The surface covered here, on the acyl-CoA thioesterase from Sneathiella, is largely greasy: one helix and an exposed strand, with loops around them. The binder is a 70-residue minibinder.

Target sequence: MAPFRYQQQVLFQHCDPAGIVFYPRYFEMVNATVENWFEKVLKVPFADLHMKRHSAVPTATIKTTFKAPSRLGDVLMIDLSVEKIGGASLDLSLTATAETQTRFETFLTLVHMDMNSGKPTGWPTDIRTVLTKLMEEAS
Starting binder sequence: RDDAPSWNFNMRAIVRAAEEAARNPGKRAVVVDGFRVSPSKPSFRSGVFEVEVRALSLEALRRLLQRYRR

The binder's third strand runs beside target residues Ala60 to Phe66, held by backbone hydrogen bonds, with Phe49 and Val51 of the binder packing on target Tyr23 and Phe66. Its first helix lays Met11 and Ala18 against target Phe27, and Glu19 forms a salt bridge with target Arg25. Its second helix sets Leu58, Leu61 and Leu65 against target Pro120, Ala60 and Met113.

Structures and binding outcomes alike are computed from modeled complexes, not measured. Each mutant is compared with the working design, the best so far, and its edits are kept only if it is predicted to bind better.

## Mutant 1: F49M, L61H

F49M with L61H on the target: probable impairment. Met49, in strand 3, keeps Phe49's packing on target Tyr23 and Phe66 and its backbone hydrogen bond with Phe66. In helix 2, Leu61 packs on target Ala60, whereas His61 reaches Pro58 and Met113. Losing an aromatic ring and a greasy side chain may both cost something, but the pair is not separated. The working design stands.

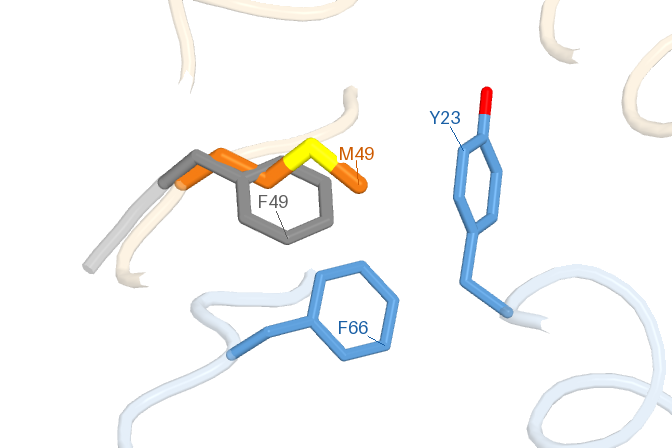
F49M beside target Tyr23 and Phe66, with the old side chain gray, the new one orange and the target blue. Throughout, dashed lines are the polar contacts of just the one model drawn; the text counts only contacts that most of the models share.

## Mutant 2: A21T, R23S, V51I, R62F

A change is made to the binder: A21T, R23S, V51I and R62F. The predicted outcome for binding is a decline. In helix 1, residue 21 only grazes target Tyr23 either way, and Ser23 gives up Arg23's contact with Phe22. Ile51 keeps all of Val51's contacts in strand 3. Phe62, in helix 2, adds target Met113 and Met115 to Gly118. The contacts do not explain the result, and all four edits are dropped.

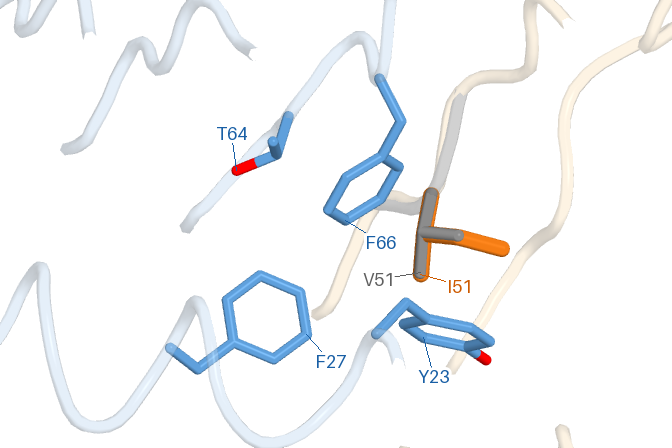
V51I beside target Tyr23, Phe27, Thr64 and Phe66.

## Mutant 3: E19D, F49E

The predicted grip of the E19D, F49E variant on the target loosens. Asp19 keeps the helix 1 contacts, namely packing on target Pro24 and the salt bridge with Arg25. Glu49 keeps the backbone hydrogen bond with target Phe66 but loses Phe49's packing on Tyr23 and Phe66. A charged side chain probably suits that aromatic pair poorly, though the edits came together. Neither is carried forward.

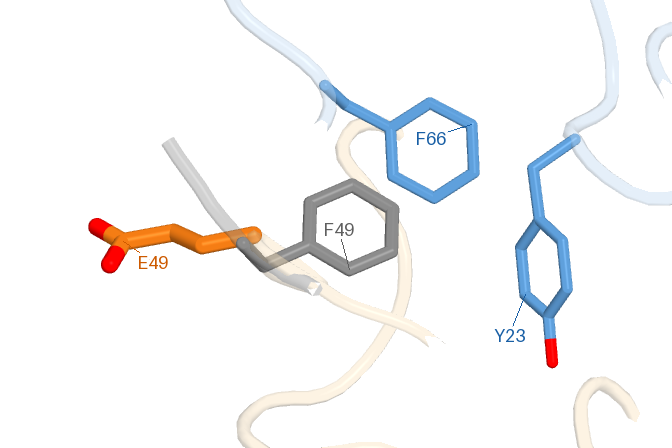
F49E beside target Tyr23 and Phe66.

## Mutant 4: W7P

Introduce W7P and what you get is a predicted improvement in binding. Residue 7 sits in the loop before helix 1. Trp7 packs on target His50 and Met51; Pro7 packs on Phe46 instead. Elsewhere, Glu50 loses its hydrogen bond to target Thr65, while Leu65 gains packing on Met115. A smaller greasy residue may simply fit this spot better. W7P joins the working design.

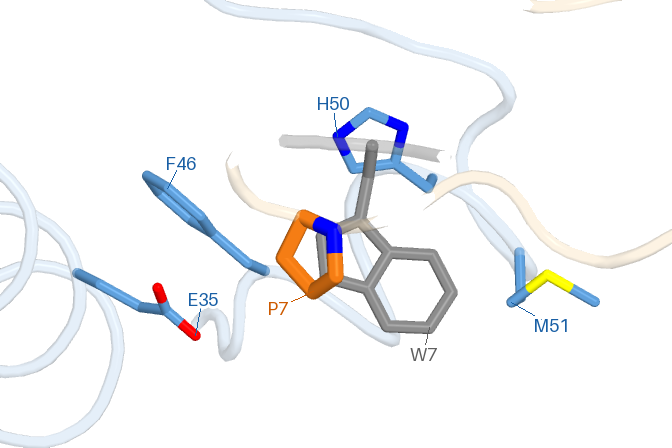
W7P beside target Glu35, Phe46, His50 and Met51.

## Mutant 5: P7W, N10A, S38T, V53I

Scored the P7W, N10A, S38T, V53I variant; predicted verdict: inconsequential. Trp7 now only grazes target His50, and Pro7's packing on Phe46 is gone. Ala10, in helix 1, still packs on Pro58, as Asn10 does. Residue 38 has no steady contact before or after. Ile53, in strand 3, keeps target Ile62 and adds Phe27. Gains and losses may offset each other. The working design keeps its Pro7.

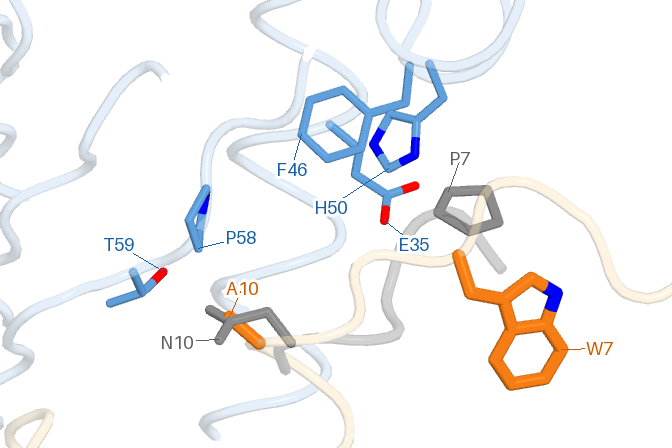
P7W and N10A beside target Glu35, Phe46, His50, Pro58 and Thr59.

## Mutant 6: A55V

A55V on the target: probable impairment, and a large one. Residue 55 closes the strand 3 pairing, and both Ala55 and Val55 pack on target Ala60 and share a backbone hydrogen bond with it. What disappears is the neighboring contact between binder Leu61 and that same Ala60. The bulkier valine probably crowds a tight spot. The edit is dropped.

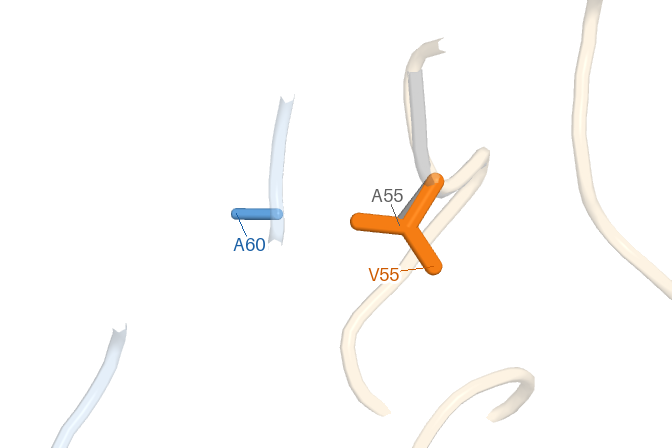
A55V beside target Ala60.

## Mutant 7: F44L, V48P, F49A, V53L

A change is made to the binder: F44L, V48P, F49A and V53L. The predicted outcome for binding is a decline. Residue 44, in a loop, has no steady contact in either form. Pro48 moves from target Lys67 to Tyr23. Ala49 keeps its backbone hydrogen bond with Phe66 but loses the packing on Tyr23 and Phe66, while Leu53 adds Phe27 to Ile62. The missing aromatic ring is a plausible cost, not an isolated one. The working design is unchanged.

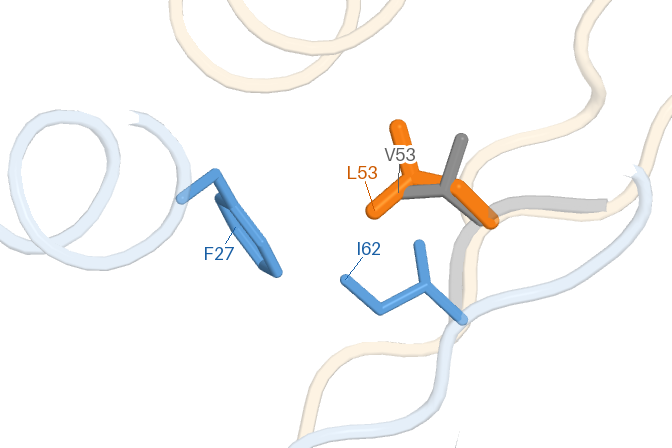
V53L beside target Phe27 and Ile62.

## Mutant 8: A4E, A21M

The predicted grip of the A4E, A21M variant on the target loosens greatly. Residue 4, in the leading loop, has no steady contact before or after, and residue 21 in helix 1 still just grazes target Tyr23. Elsewhere, Glu50 loses its salt bridge with Lys63 and Val51 its packing on Phe27. Those shifts may contribute, but the edited positions themselves do not explain so large a drop. Both edits are discarded.

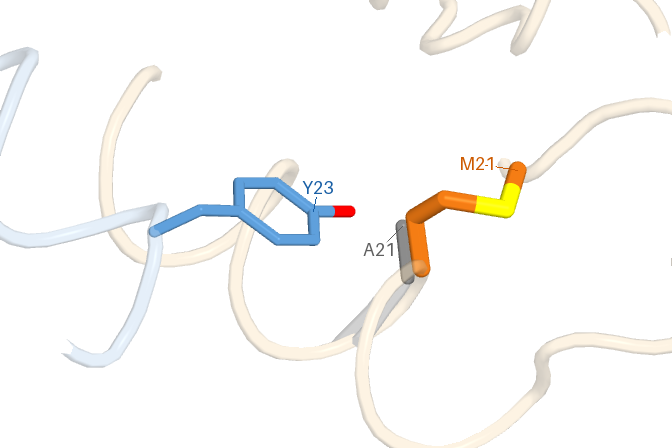
A21M beside target Tyr23.

## Mutant 9: A18S, E19R

Introduce A18S and E19R and what you get is a predicted decline in binding. Both lie in helix 1. Ser18 keeps packing on target Pro24 and Phe27, and its backbone gains a hydrogen bond to Tyr23. Glu19 has a salt bridge with target Arg25; Arg19 puts like charge there, while packing on Phe22 and Pro24. That charge clash is the likelier cause, though the edits are not separated. The working design keeps Ala18 and Glu19.

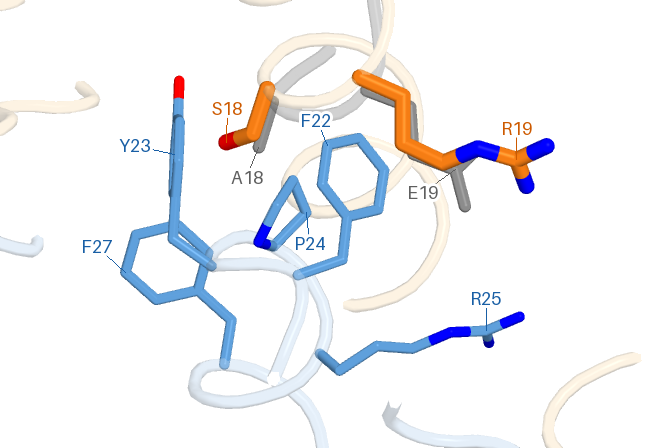
A18S and E19R beside target Phe22, Tyr23, Pro24, Arg25 and Phe27.

## Mutant 10: A4G, I14T, R54G, L65E

Scored the A4G, I14T, R54G, L65E variant; predicted verdict: strongly detrimental. Residue 4 touches nothing steadily in either form. In helix 1, Ile14 packs on target Thr59, but Thr14 only grazes Ile62. Gly54, in strand 3, keeps a faint touch on Ala60 and loses Thr61. Glu65, in helix 2, still packs on Met115. Less greasy packing from helix 1 may matter here, but four edits share the result. None is kept.

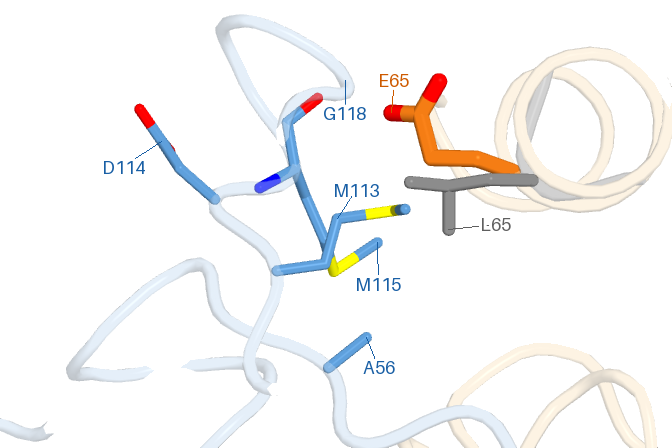
L65E beside target Ala56, Met113, Asp114, Met115 and Gly118.

## Mutant 11: V48R

V48R on the target: probable impairment. Residue 48 sits in the loop leading into strand 3, where Val48 packs on target Lys67. Arg48 packs there too and adds Thr65, so contact actually grows. But its positive charge now lies close to that of Lys67, and repulsion is the likely cost. Val48 stays.

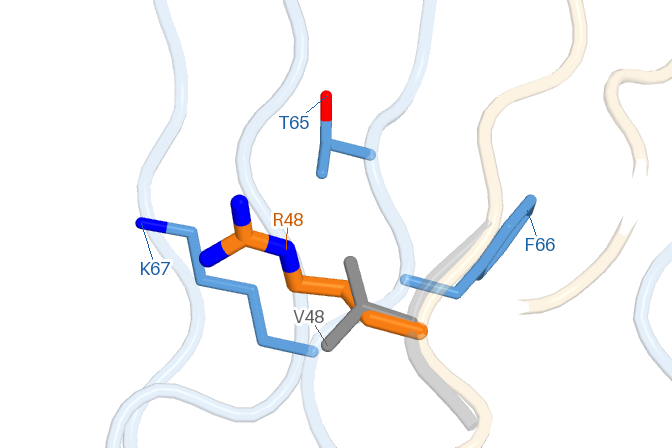
V48R beside target Thr65, Phe66 and Lys67.

## Mutant 12: A21L, F49V, V51M, R62F

A change is made to the binder: A21L, F49V, V51M and R62F. The predicted outcome for binding is a steep decline. Leu21 grazes target Tyr23 just as Ala21 does, and Phe62 packs on Gly118 as Arg62 does. In strand 3, Val49 keeps Phe66 but loses Tyr23, and Met51 keeps Tyr23 and Phe66 but loses Phe27. Both keep their backbone hydrogen bonds. Thinner packing on the target's aromatic residues is a reasonable suspect. The working design stays put.

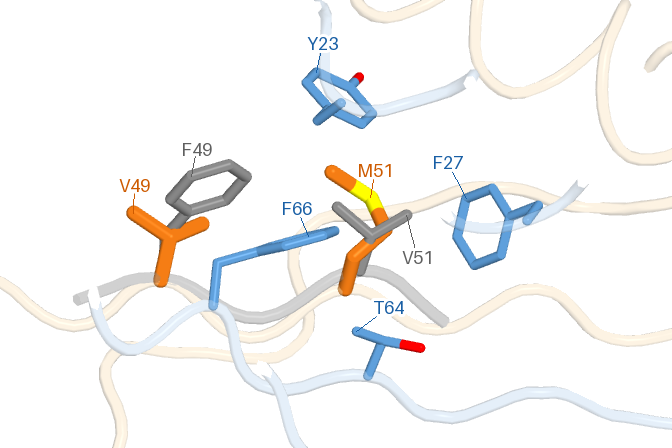
V51M and F49V beside target Tyr23, Phe27, Thr64 and Phe66.

## Mutant 13: P5A, N10S

The predicted grip of the P5A, N10S variant on the target tightens. Pro5, in the leading loop, grazes target His50; Ala5 has no steady contact. In helix 1, Ser10 keeps Asn10's packing on Pro58 and its side chain adds a hydrogen bond to the backbone of Thr59. That bond may help, even as Glu50 loses its salt bridge with target Lys63, but the two edits are untested apart. Both enter the working design.

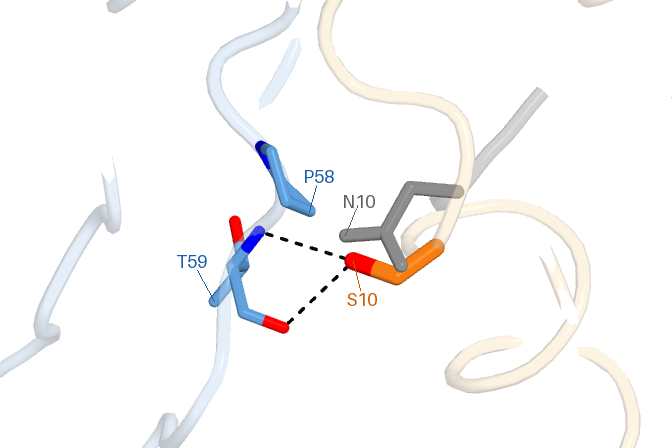
N10S beside target Pro58 and Thr59.

## Mutant 14: E50L, E52K, A55T, L61I

Introduce E50L, E52K, A55T and L61I and what you get is a large predicted decline in binding. Beforehand, Glu50 and Glu52 in strand 3 pack on target Lys63, with Glu50 also hydrogen-bonded to Thr65; Ala55 pairs with Ala60; and Leu61 in helix 2 packs on Pro58 and Ala60. Afterwards the model settles on no reliable placement, so new contacts cannot be read. Removing two acids near a lysine may be part of it. All four edits are rejected.

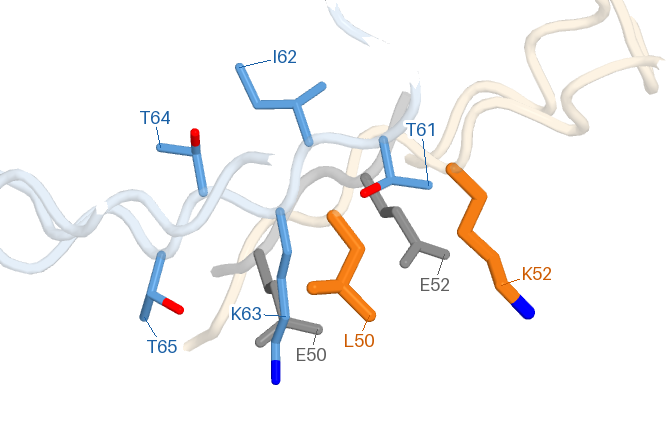
E50L and E52K beside target Thr61, Ile62, Lys63, Thr64 and Thr65.

## Mutant 15: P39I, F44V, V48R, R69L

Scored the P39I, F44V, V48R, R69L variant; predicted verdict: beneficial. Ile39, in strand 2, gains a faint touch on target Tyr23, and residue 44 still contacts nothing steadily. Arg48 packs on Lys67 as Val48 does, again with like charges close. At the end of helix 2, Arg69's side-chain hydrogen bond to the backbone of Met115 gives way to Leu69 packing on Met115. Greasy contact there may help, but no single edit can take the credit, and V48R alone was predicted to hurt. All four are carried forward.

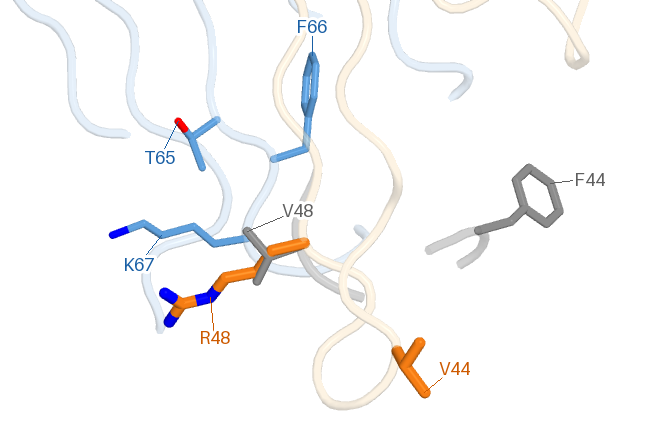
V48R and F44V beside target Thr65, Phe66 and Lys67.

## Mutant 16: L61Q

L61Q on the target: probable impairment. In helix 2, Leu61 packs on target Pro58 and Ala60. Gln61 gives up both and makes a side-chain hydrogen bond to the backbone of Thr59. Nearby, Leu58 also loses its packing on Val111. One polar contact probably does not repay the lost greasy packing. Leu61 remains.

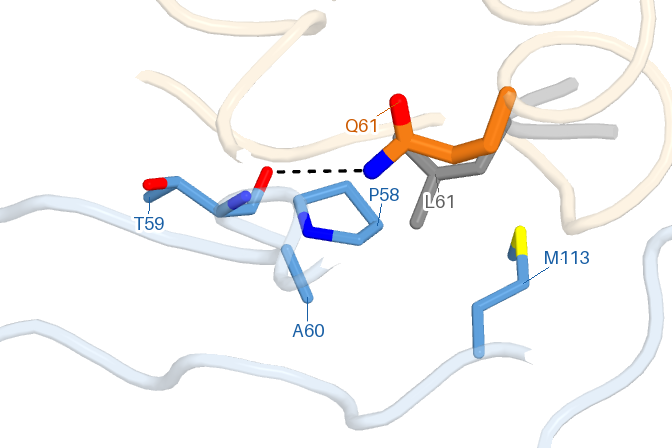
L61Q beside target Pro58, Thr59, Ala60 and Met113.

## Mutant 17: N8Y, V15T, A21V, R48W

A change is made to the binder: N8Y, V15T, A21V and R48W. The predicted outcome for binding is a severe decline. In the leading loop, Asn8 hydrogen-bonds to target Asn31 and Thr59 and packs on Phe46 and Pro58; Tyr8 only packs on Asn31 and Phe46. In helix 1, Thr15 packs on Pro24, while Val21 grazes Tyr23 as before. Trp48 packs on Thr65 and Lys67 without the like charge. The lost hydrogen bonds are the plainest deficit, though not an isolated one. The working design holds.

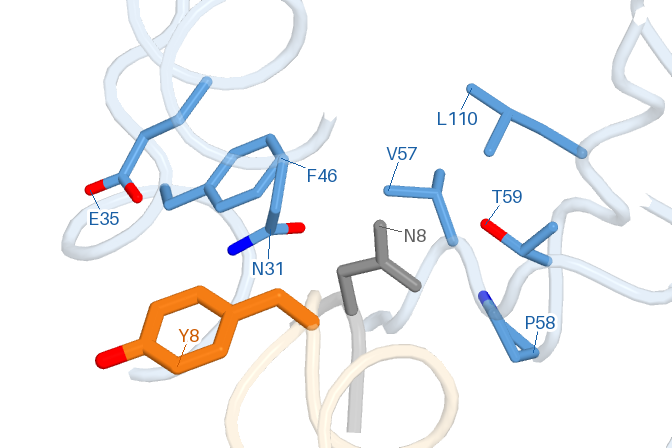
N8Y beside target Asn31, Glu35, Phe46, Val57, Pro58, Thr59 and Leu110.

## Mutant 18: S10A, V15A, E19S, L65D

The predicted grip of the S10A, V15A, E19S, L65D variant on the target loosens sharply. In helix 1, Ala10 packs on target Pro58 and Thr59 but lacks Ser10's hydrogen bond; Ala15 keeps only light touches; and Ser19 keeps Pro24 but loses the salt bridge with Arg25. In helix 2, Asp65 barely meets Met115, where Leu65 packs. Lost polar and greasy contacts may add up, in shares unknown. None of the edits is adopted.

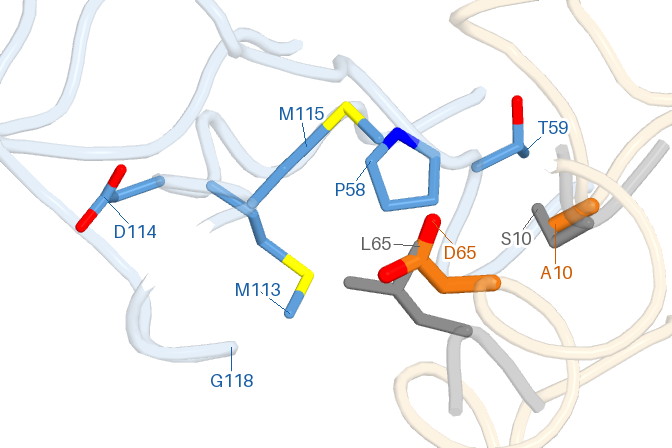
L65D and S10A beside target Pro58, Thr59, Met113, Asp114, Met115 and Gly118.

## The final design

The best design overall is therefore the one from mutant 15, carrying P5A, W7P, N10S, P39I, F44V, V48R and R69L. It is predicted to bind far better than the start.

Final binder sequence: RDDAASPNFSMRAIVRAAEEAARNPGKRAVVVDGFRVSISKPSVRSGRFEVEVRALSLEALRRLLQRYLR

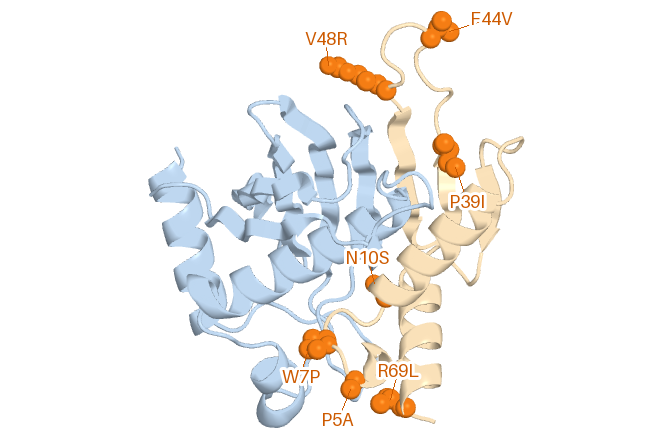
The whole final complex, with the target pale blue, the binder pale orange and the side chains that differ from the start as orange spheres.

## What this target wants from a binder

The predictions favor a strand that pairs with target residues Ala60 to Phe66 and carries greasy side chains. Position 49 looks best as Phe, against target Tyr23 and Phe66: Met, Glu, Ala and Val all came with losses, though always alongside other edits. Position 55 needs to stay small, since valine alone was predicted to cost a great deal.

On helix 2, position 61 favors Leu over target Pro58 and Ala60; glutamine alone fared worse. Position 65 also seems to want a greasy residue near target Met115, as both mutants with an acid there did poorly.

On helix 1, Glu19 suits target Arg25, and reversing its charge is best avoided. Ser10 may help by bonding to the backbone of Thr59. In the loop before it, Pro7 beat Trp7 when tested alone, though a grouped return to Trp came out level. Asn8 is probably worth keeping for its hydrogen bonds.

Glu50 and Glu52 fit beside target Lys63, though they were only tested within a group. Position 48, near target Lys67, is unsettled: arginine hurt alone, yet belongs to the best design. Finally, position 21 scarcely touches the target, yet every mutant that changed it lost ground, so a quiet position is not necessarily a free one.